Designing a minibinder against an NlpC/P60 family protein from Zoogloea

The starting design is a helical minibinder of 94 residues that lays its second and third helices against an NlpC/P60 family protein from Zoogloea, possibly a single domain of it. Every structure here is predicted, and every reported effect rests on a computed assessment of the interface rather than a measurement.

Target sequence: MNPEDGHAANFARKMSSVTSSEYANLSGMMCWDAVMYCALKAGIIDQKKFDRLRGDQDLVALTDFAVAGPNAMYRLEPGNVIDFFEGAQIVHAMLCVGRGLAAGNKNDCVGVGHWVGWEILDLSNSLAWQAAAPDTISAPSPTHGTRLLLVRRCPISYLAYK

Starting binder sequence: SKEIKKKFKEVKKKLKELKELIEELKDSDDPKLIEIIKDKKKDISDQIAEIQVLIDGLDDDEREYYYDILDEADDELVSLALEFLKTVHKKKKR

Co-folded model of the target and the binder:
Amino acid sequence: MNPEDGHAANFARKMSSVTSSEYANLSGMMCWDAVMYCALKAGIIDQKKFDRLRGDQDLVALTDFAVAGPNAMYRLEPGNVIDFFEGAQIVHAMLCVGRGLAAGNKNDCVGVGHWVGWEILDLSNSLAWQAAAPDTISAPSPTHGTRLLLVRRCPISYLAYK
Amino acid sequence: SKEIKKKFKEVKKKLKELKELIEELKDSDDPKLIEIIKDKKKDISDQIAEIQVLIDGLDDDEREYYYDILDEADDELVSLALEFLKTVHKKKKR
């Protein structure tokens, strides 16, 4: 694991307190932009690349590594970006901070958490993991009751090569 | 247990094949090779996920033993995927 992955995770965790210096800033970003901001602060990407990538969540679709259930989520190393897909469309992104915990903004997209607030959620124990499709959760849809989301991940340092 | 070991053997073989394909990409302009590598990476990831499910059904002690082996295979896949991304990135800079 690249040390910068750990640095991004540490920044993400430290800034989840409402009194922290970047809480309000992260809470004002779209989910993917906030994750990329952690990459910027960890030195994985520079400001020019951040400005180029922000606002385009399709750029995160490089990851194909499944997260197959709550035990896999719990074991996932800090600094993995966790992506949620409905089919081929990315719906949400968060940053793993270890032991099944992840930081994110706009987290109501995954059925728990809030639409505003850079917060840490326990993804191993709070998500509606599907026993018959282990890399899948169910979550509320804004338009259609519930939807199924595929859970994927990659080290955040992969952004250096986008 | 025998099933899990057999599946790990298959994963290790596929990882070696993936590594060879990525090395070939460094000297090739064939666009189909990129798609073959993407498909192979996905196949290995799916098999690792399948093994994860099988391991989750084991006793605590046996489960922890196989998690260590699974983590090694997963780390190798991630490392090869990074090498693939670096190779593709270098080609785009030409």

On the binder's second helix, Lys41 and Ser45 meet the target's loop from Asp64 to Ala66, while Gln52 and Asp56 reach target Ala72 and Asn71. On the third helix, Asp71 and Asp74 form salt bridges with target Arg75 and Arg153, and Asp75 lies near target Glu77. Further along, a largely nonpolar stretch from binder Leu77 to His89 covers the target's Phe65, Tyr158 and Tyr161. Each variant is built on, and compared with, the best design so far, called the reference.

1. Does the Asp71→Leu variant bind the target more tightly than the reference? No, predicted binding is far weaker. Asp71, on the binder's third helix, forms a salt bridge with target Arg75, whereas leucine finds no lasting partner. The likely lesson is that this arginine needs a negative charge opposite it. The reference stays.

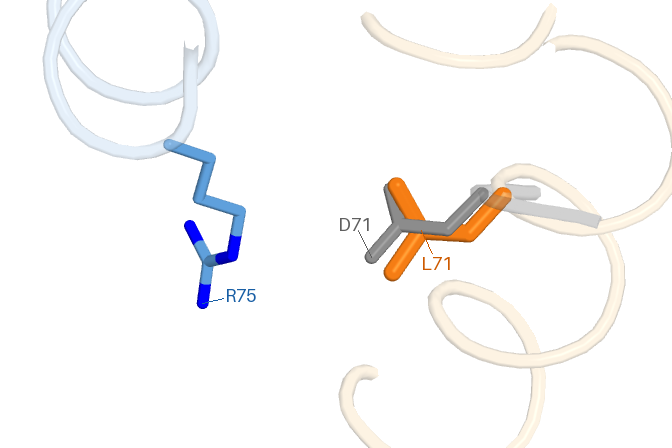
Asp71→Leu beside target Arg75, with the old side chain in gray, the new one in orange and the target's residues in blue. In every panel, a dashed line is a polar contact in that particular model; the text counts only contacts that most of the models share.

2. Are Lys41→Ile and Leu82→Asp together likely to strengthen binding? No, they are predicted to weaken it. On the second helix, Ile41 gives up the lysine's salt bridge with target Asp64 and its contact with Phe65, resting on Thr63 instead. On the third, Asp82 only grazes target Tyr158 and Tyr161, which leucine lies against. Other contacts shift too, with binder Tyr67 leaving target Arg75 and binder Asp46 pairing with target Arg152. Either substitution could be responsible, and neither is kept.

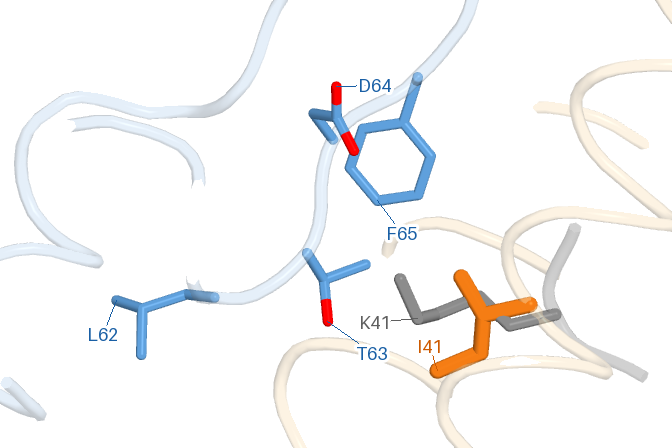
Lys41→Ile with target Leu62, Thr63, Asp64 and Phe65.

3. With Asp74→Lys and Leu82→Met, would the binder hold on more firmly? No, it is expected to hold about as firmly as before. On the third helix, Lys74 loses the salt bridge with target Arg153, while Met82 still covers target Tyr158 and Tyr161 and also reaches Ser157. Either that bridge is dispensable or the flexible, nonpolar methionine makes up for it. The reference is unchanged.

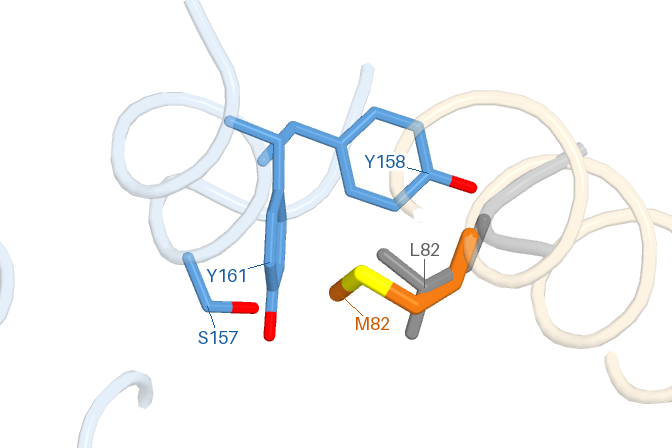
Leu82→Met with target Ser157, Tyr158 and Tyr161.

4. Does Gln52→Tyr give a tighter complex? No, predicted binding is much weaker. Gln52, on the second helix, rests against target Ala72. With tyrosine there, the binder cannot be placed reliably on the target, so the new contacts are unknown. The rigid ring may be too bulky for this spot, and glutamine stays.

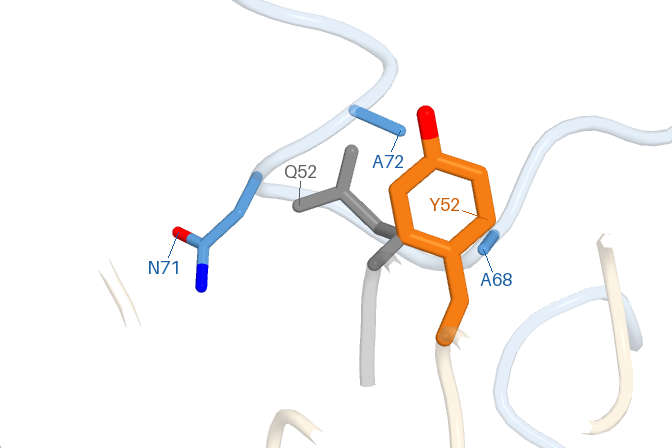
Gln52→Tyr with target Ala68, Asn71 and Ala72.

5. Is His89→Val likely to strengthen binding? No, it is probably neutral, according to the prediction. Near the end of the third helix, both histidine and valine lie against target Tyr161. A small nonpolar side chain apparently serves as well as the imidazole ring, and the reference stands.

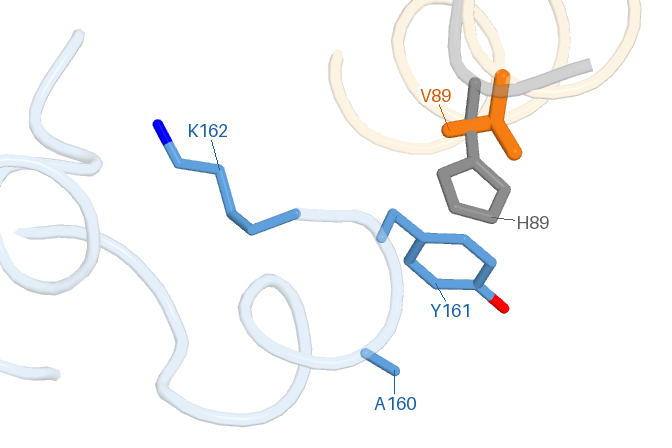
His89→Val with target Ala160, Tyr161 and Lys162.

6. With His89→Tyr, would the binder grip the target more firmly? Yes, the modelled grip is firmer. The partner is still target Tyr161, so the gain does not come from reaching a new residue. A larger aromatic ring plausibly covers that tyrosine better than histidine or valine can. This variant becomes the reference, and Tyr89 is carried forward.

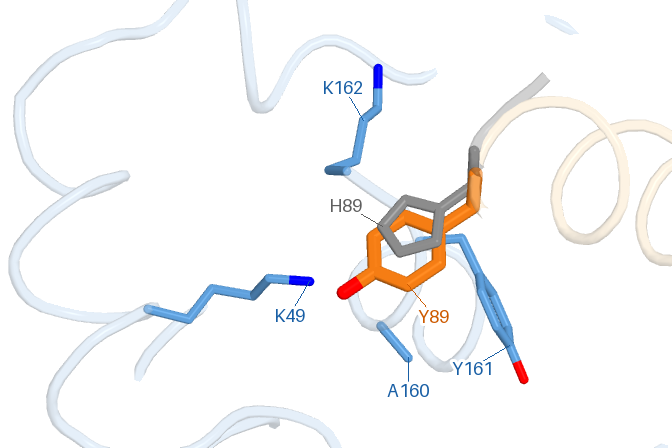
His89→Tyr with target Lys49, Ala160, Tyr161 and Lys162.

7. Does the variant with Ala81→Asp and Lys86→Ala bind more tightly? No, computed binding is essentially unchanged. On the third helix, Asp81 keeps alanine's contacts with target Phe65 and Tyr158 and adds a hydrogen bond to the latter, while Ala86 still touches target Tyr161. However, binder Ser45 and Val78 lose hydrogen bonds involving the backbone, and binder Leu82 leaves Tyr161. Gains and losses may cancel, and the pair is not adopted.

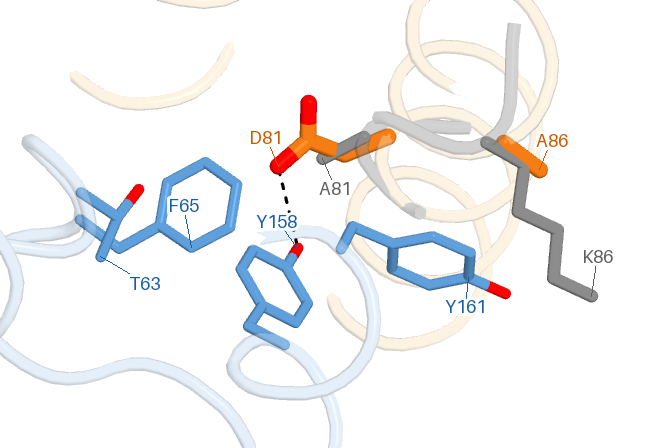
Ala81→Asp and Lys86→Ala with target Thr63, Phe65, Tyr158 and Tyr161.

8. Are Asp56→Glu and Asp74→Glu likely to improve binding? No, they are predicted to weaken it greatly. Each keeps its charge and grows by a methylene group. Glu56, on the second helix, still hydrogen bonds to target Asn71, and Glu74, on the third, still pairs with target Arg153 and now lies against it. Binder Ser45 slips off target Phe65, but the contacts do little to explain so large a drop. Both aspartates stay.

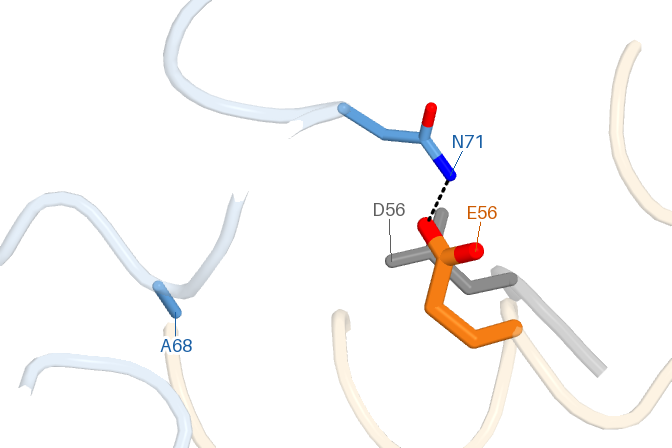
Asp56→Glu with target Ala68 and Asn71.

9. Would Ser45→Phe with Ala49→Ile make the binder hold on more firmly? No, the predicted hold is far less firm. On the second helix, Ser45 touches target Phe65 and hydrogen bonds to the backbone of Ala66, while Ala49 just brushes target Ala66 and Ala68. The variant has no trustworthy bound arrangement. Larger side chains may crowd this loop, and phenylalanine cannot replace the serine's hydroxyl, but the two substitutions cannot be judged separately. Both are dropped.

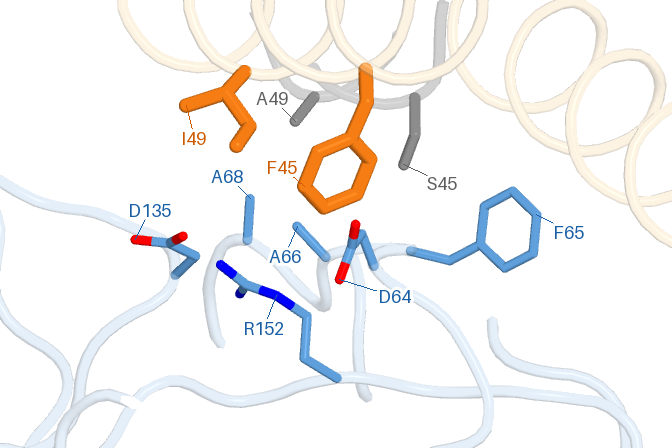
Ser45→Phe and Ala49→Ile with target Asp64, Phe65, Ala66, Ala68, Asp135 and Arg152.

10. Does the variant with Ser45→Ile and Leu85→Trp bind more tightly? No, modelled binding is far weaker. In the reference, Ser45 bonds to the target's loop and Leu85, on the third helix, lies against target Tyr158 and Tyr161. The variant again cannot be positioned with confidence. Losing the small, polar serine is a shared feature with the preceding variant, which makes it a suspect, although tryptophan could also be too large. The reference stays.

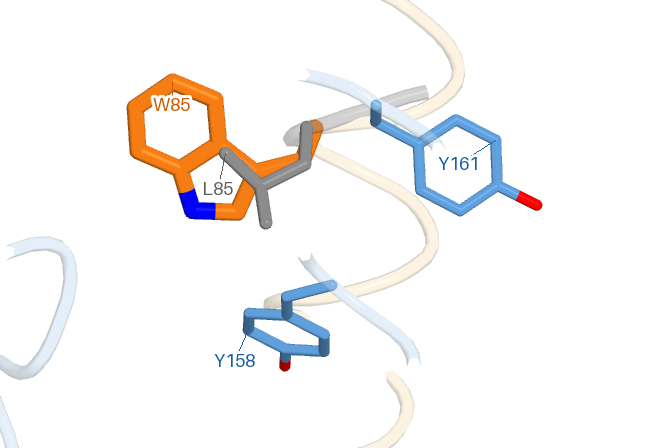
Leu85→Trp with target Tyr158 and Tyr161.

11. Are Asp75→Lys and Val78→Glu likely to strengthen binding? Yes, the prediction says they are. On the third helix, Asp75 faces a like charge in target Glu77, and lysine turns that encounter into a salt bridge. Glu78 gives up valine's contact with target Pro155, keeps the Phe65 contact and the backbone hydrogen bond with Tyr158, and gains a salt bridge with target Arg153. Better charge matching probably explains the gain, though neither substitution can take the credit alone. Both join Tyr89 in the new reference.

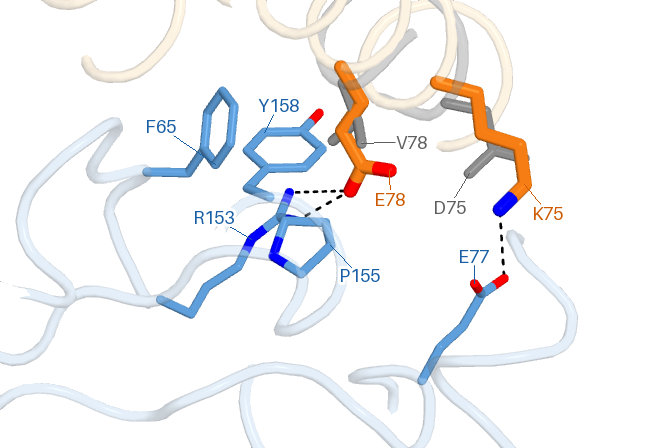
Val78→Glu and Asp75→Lys with target Phe65, Glu77, Arg153, Pro155 and Tyr158.

12. With Tyr67→Phe and Leu70→Phe, would the binder hold on more firmly? No, it is expected to hold less firmly. On the third helix, Phe67 still lies against target Arg75, while Phe70 loses leucine's faint contact with it. That arginine swaps its salt bridge from binder Asp71 to binder Asp56, which loses its hydrogen bond to target Asn71. This rearrangement may be the cost, and the pair is set aside.

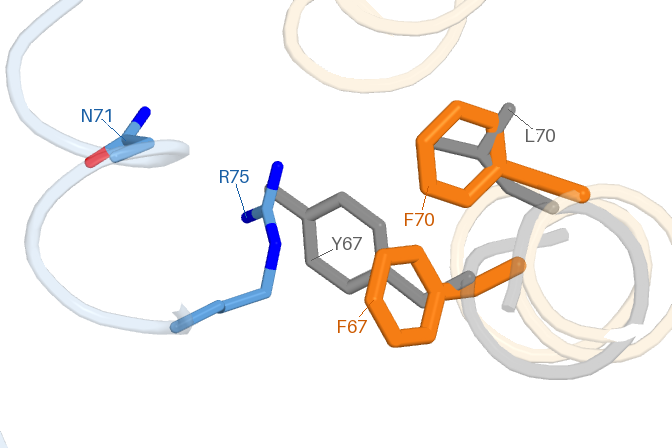
Tyr67→Phe and Leu70→Phe with target Asn71 and Arg75.

13. Do Glu35→Lys and Asp68→Glu give a tighter complex? No, predicted binding is much the same. Neither position, on the second and third helices respectively, makes a persistent contact with the target before or after. Even a charge reversal seems to matter little away from the interface. The reference is unchanged.

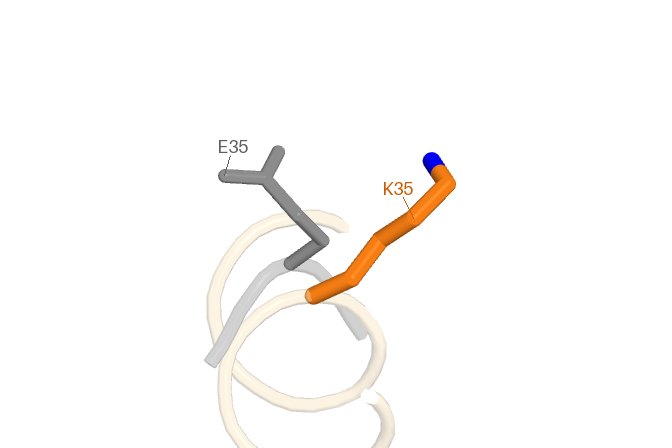
Glu35→Lys, with no target residue close enough to be drawn.

14. Is Asp56→Glu by itself likely to strengthen binding? No, it is predicted to weaken it. Glu56 still touches target Asn71 but lacks the aspartate's hydrogen bond here. That bond survives in variant 8, which also fares poorly, so its loss may not be the whole story. The longer side chain probably fits less well, and Asp56 stays.

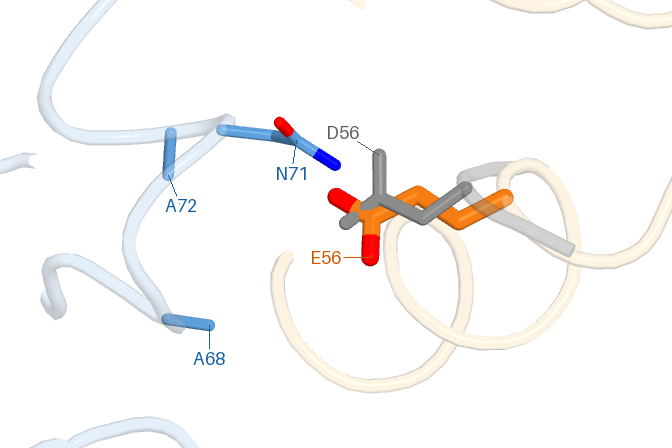
Asp56→Glu with target Ala68, Asn71 and Ala72.

15. With Asp68→Glu and Leu70→Ala, would the binder be held more firmly? No, the computed hold is about the same. Position 68 remains clear of the target, Ala70 loses leucine's slight contact with target Arg75, and binder Gln52 no longer rests on target Ala72. These contacts appear to contribute little, and the reference stands.

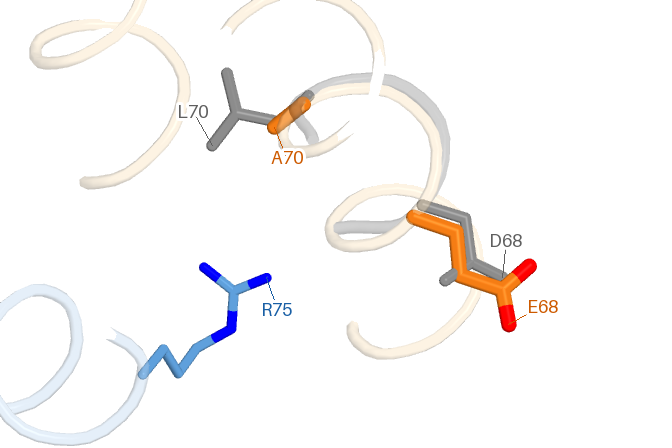
Leu70→Ala and Asp68→Glu with target Arg75.

16. Does the Asp56→Thr variant bind more tightly? No, predicted binding is far weaker. Threonine touches target Asn71 but has neither the aspartate's hydrogen bond to it nor its charge. Taken with the glutamate result, this suggests that both the length and the carboxylate of Asp56 matter. The substitution is not kept.

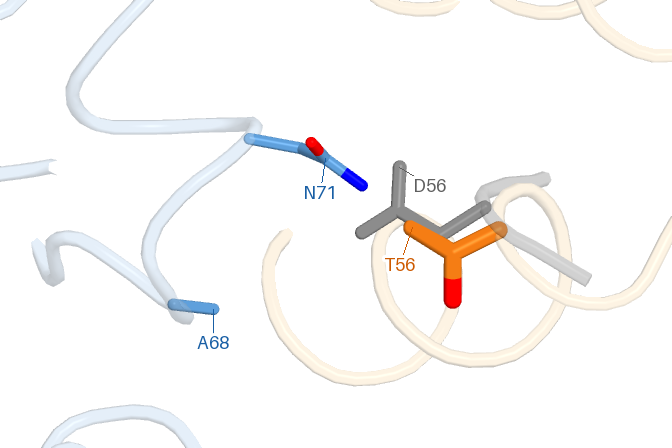
Asp56→Thr with target Ala68 and Asn71.

The best design overall is variant 11, which differs from the start by Asp75→Lys, Val78→Glu and His89→Tyr. Its interface is modelled with confidence, and it is predicted to bind better than the starting design.

Final binder sequence: SKEIKKKFKEVKKKLKELKELIEELKDSDDPKLIEIIKDKKKDISDQIAEIQVLIDGLDDDEREYYYDILDEADKELESLALEFLKTVYKKKKR

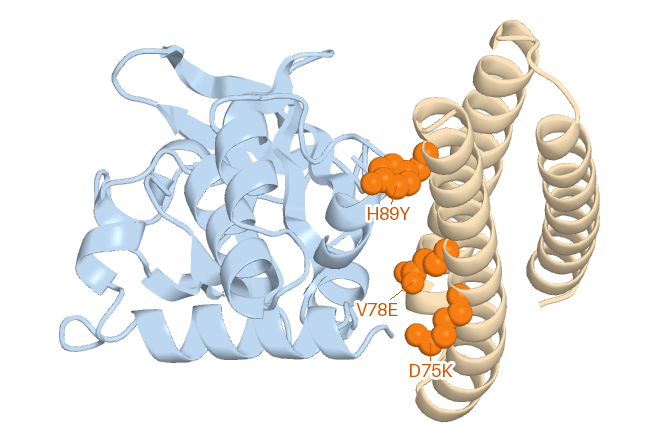
The whole final complex, with the target in pale blue, the binder in pale orange and the side chains that differ from the start as orange spheres.

What, then, does this target want from a binder? The predictions favor well-matched charges along the third helix: aspartate at binder position 71 for target Arg75 and, as a pair, lysine at 75 for target Glu77 and glutamate at 78 for target Arg153. They favor tyrosine at binder position 89 against target Tyr161, and are consistent with keeping nonpolar side chains of moderate size at 82 and 85 over target Tyr158 and Tyr161.

On the second helix, they favor keeping aspartate at 56 beside target Asn71 and, less certainly, a small polar residue at 45 against the target's loop. They argue against leucine at binder position 71, glutamate or threonine at 56, tyrosine at 52 and the bulky combinations tried at 45 with 49 or 85. The substitutions tried at 35 and 68, which make no lasting contact with the target, offer no predicted gain.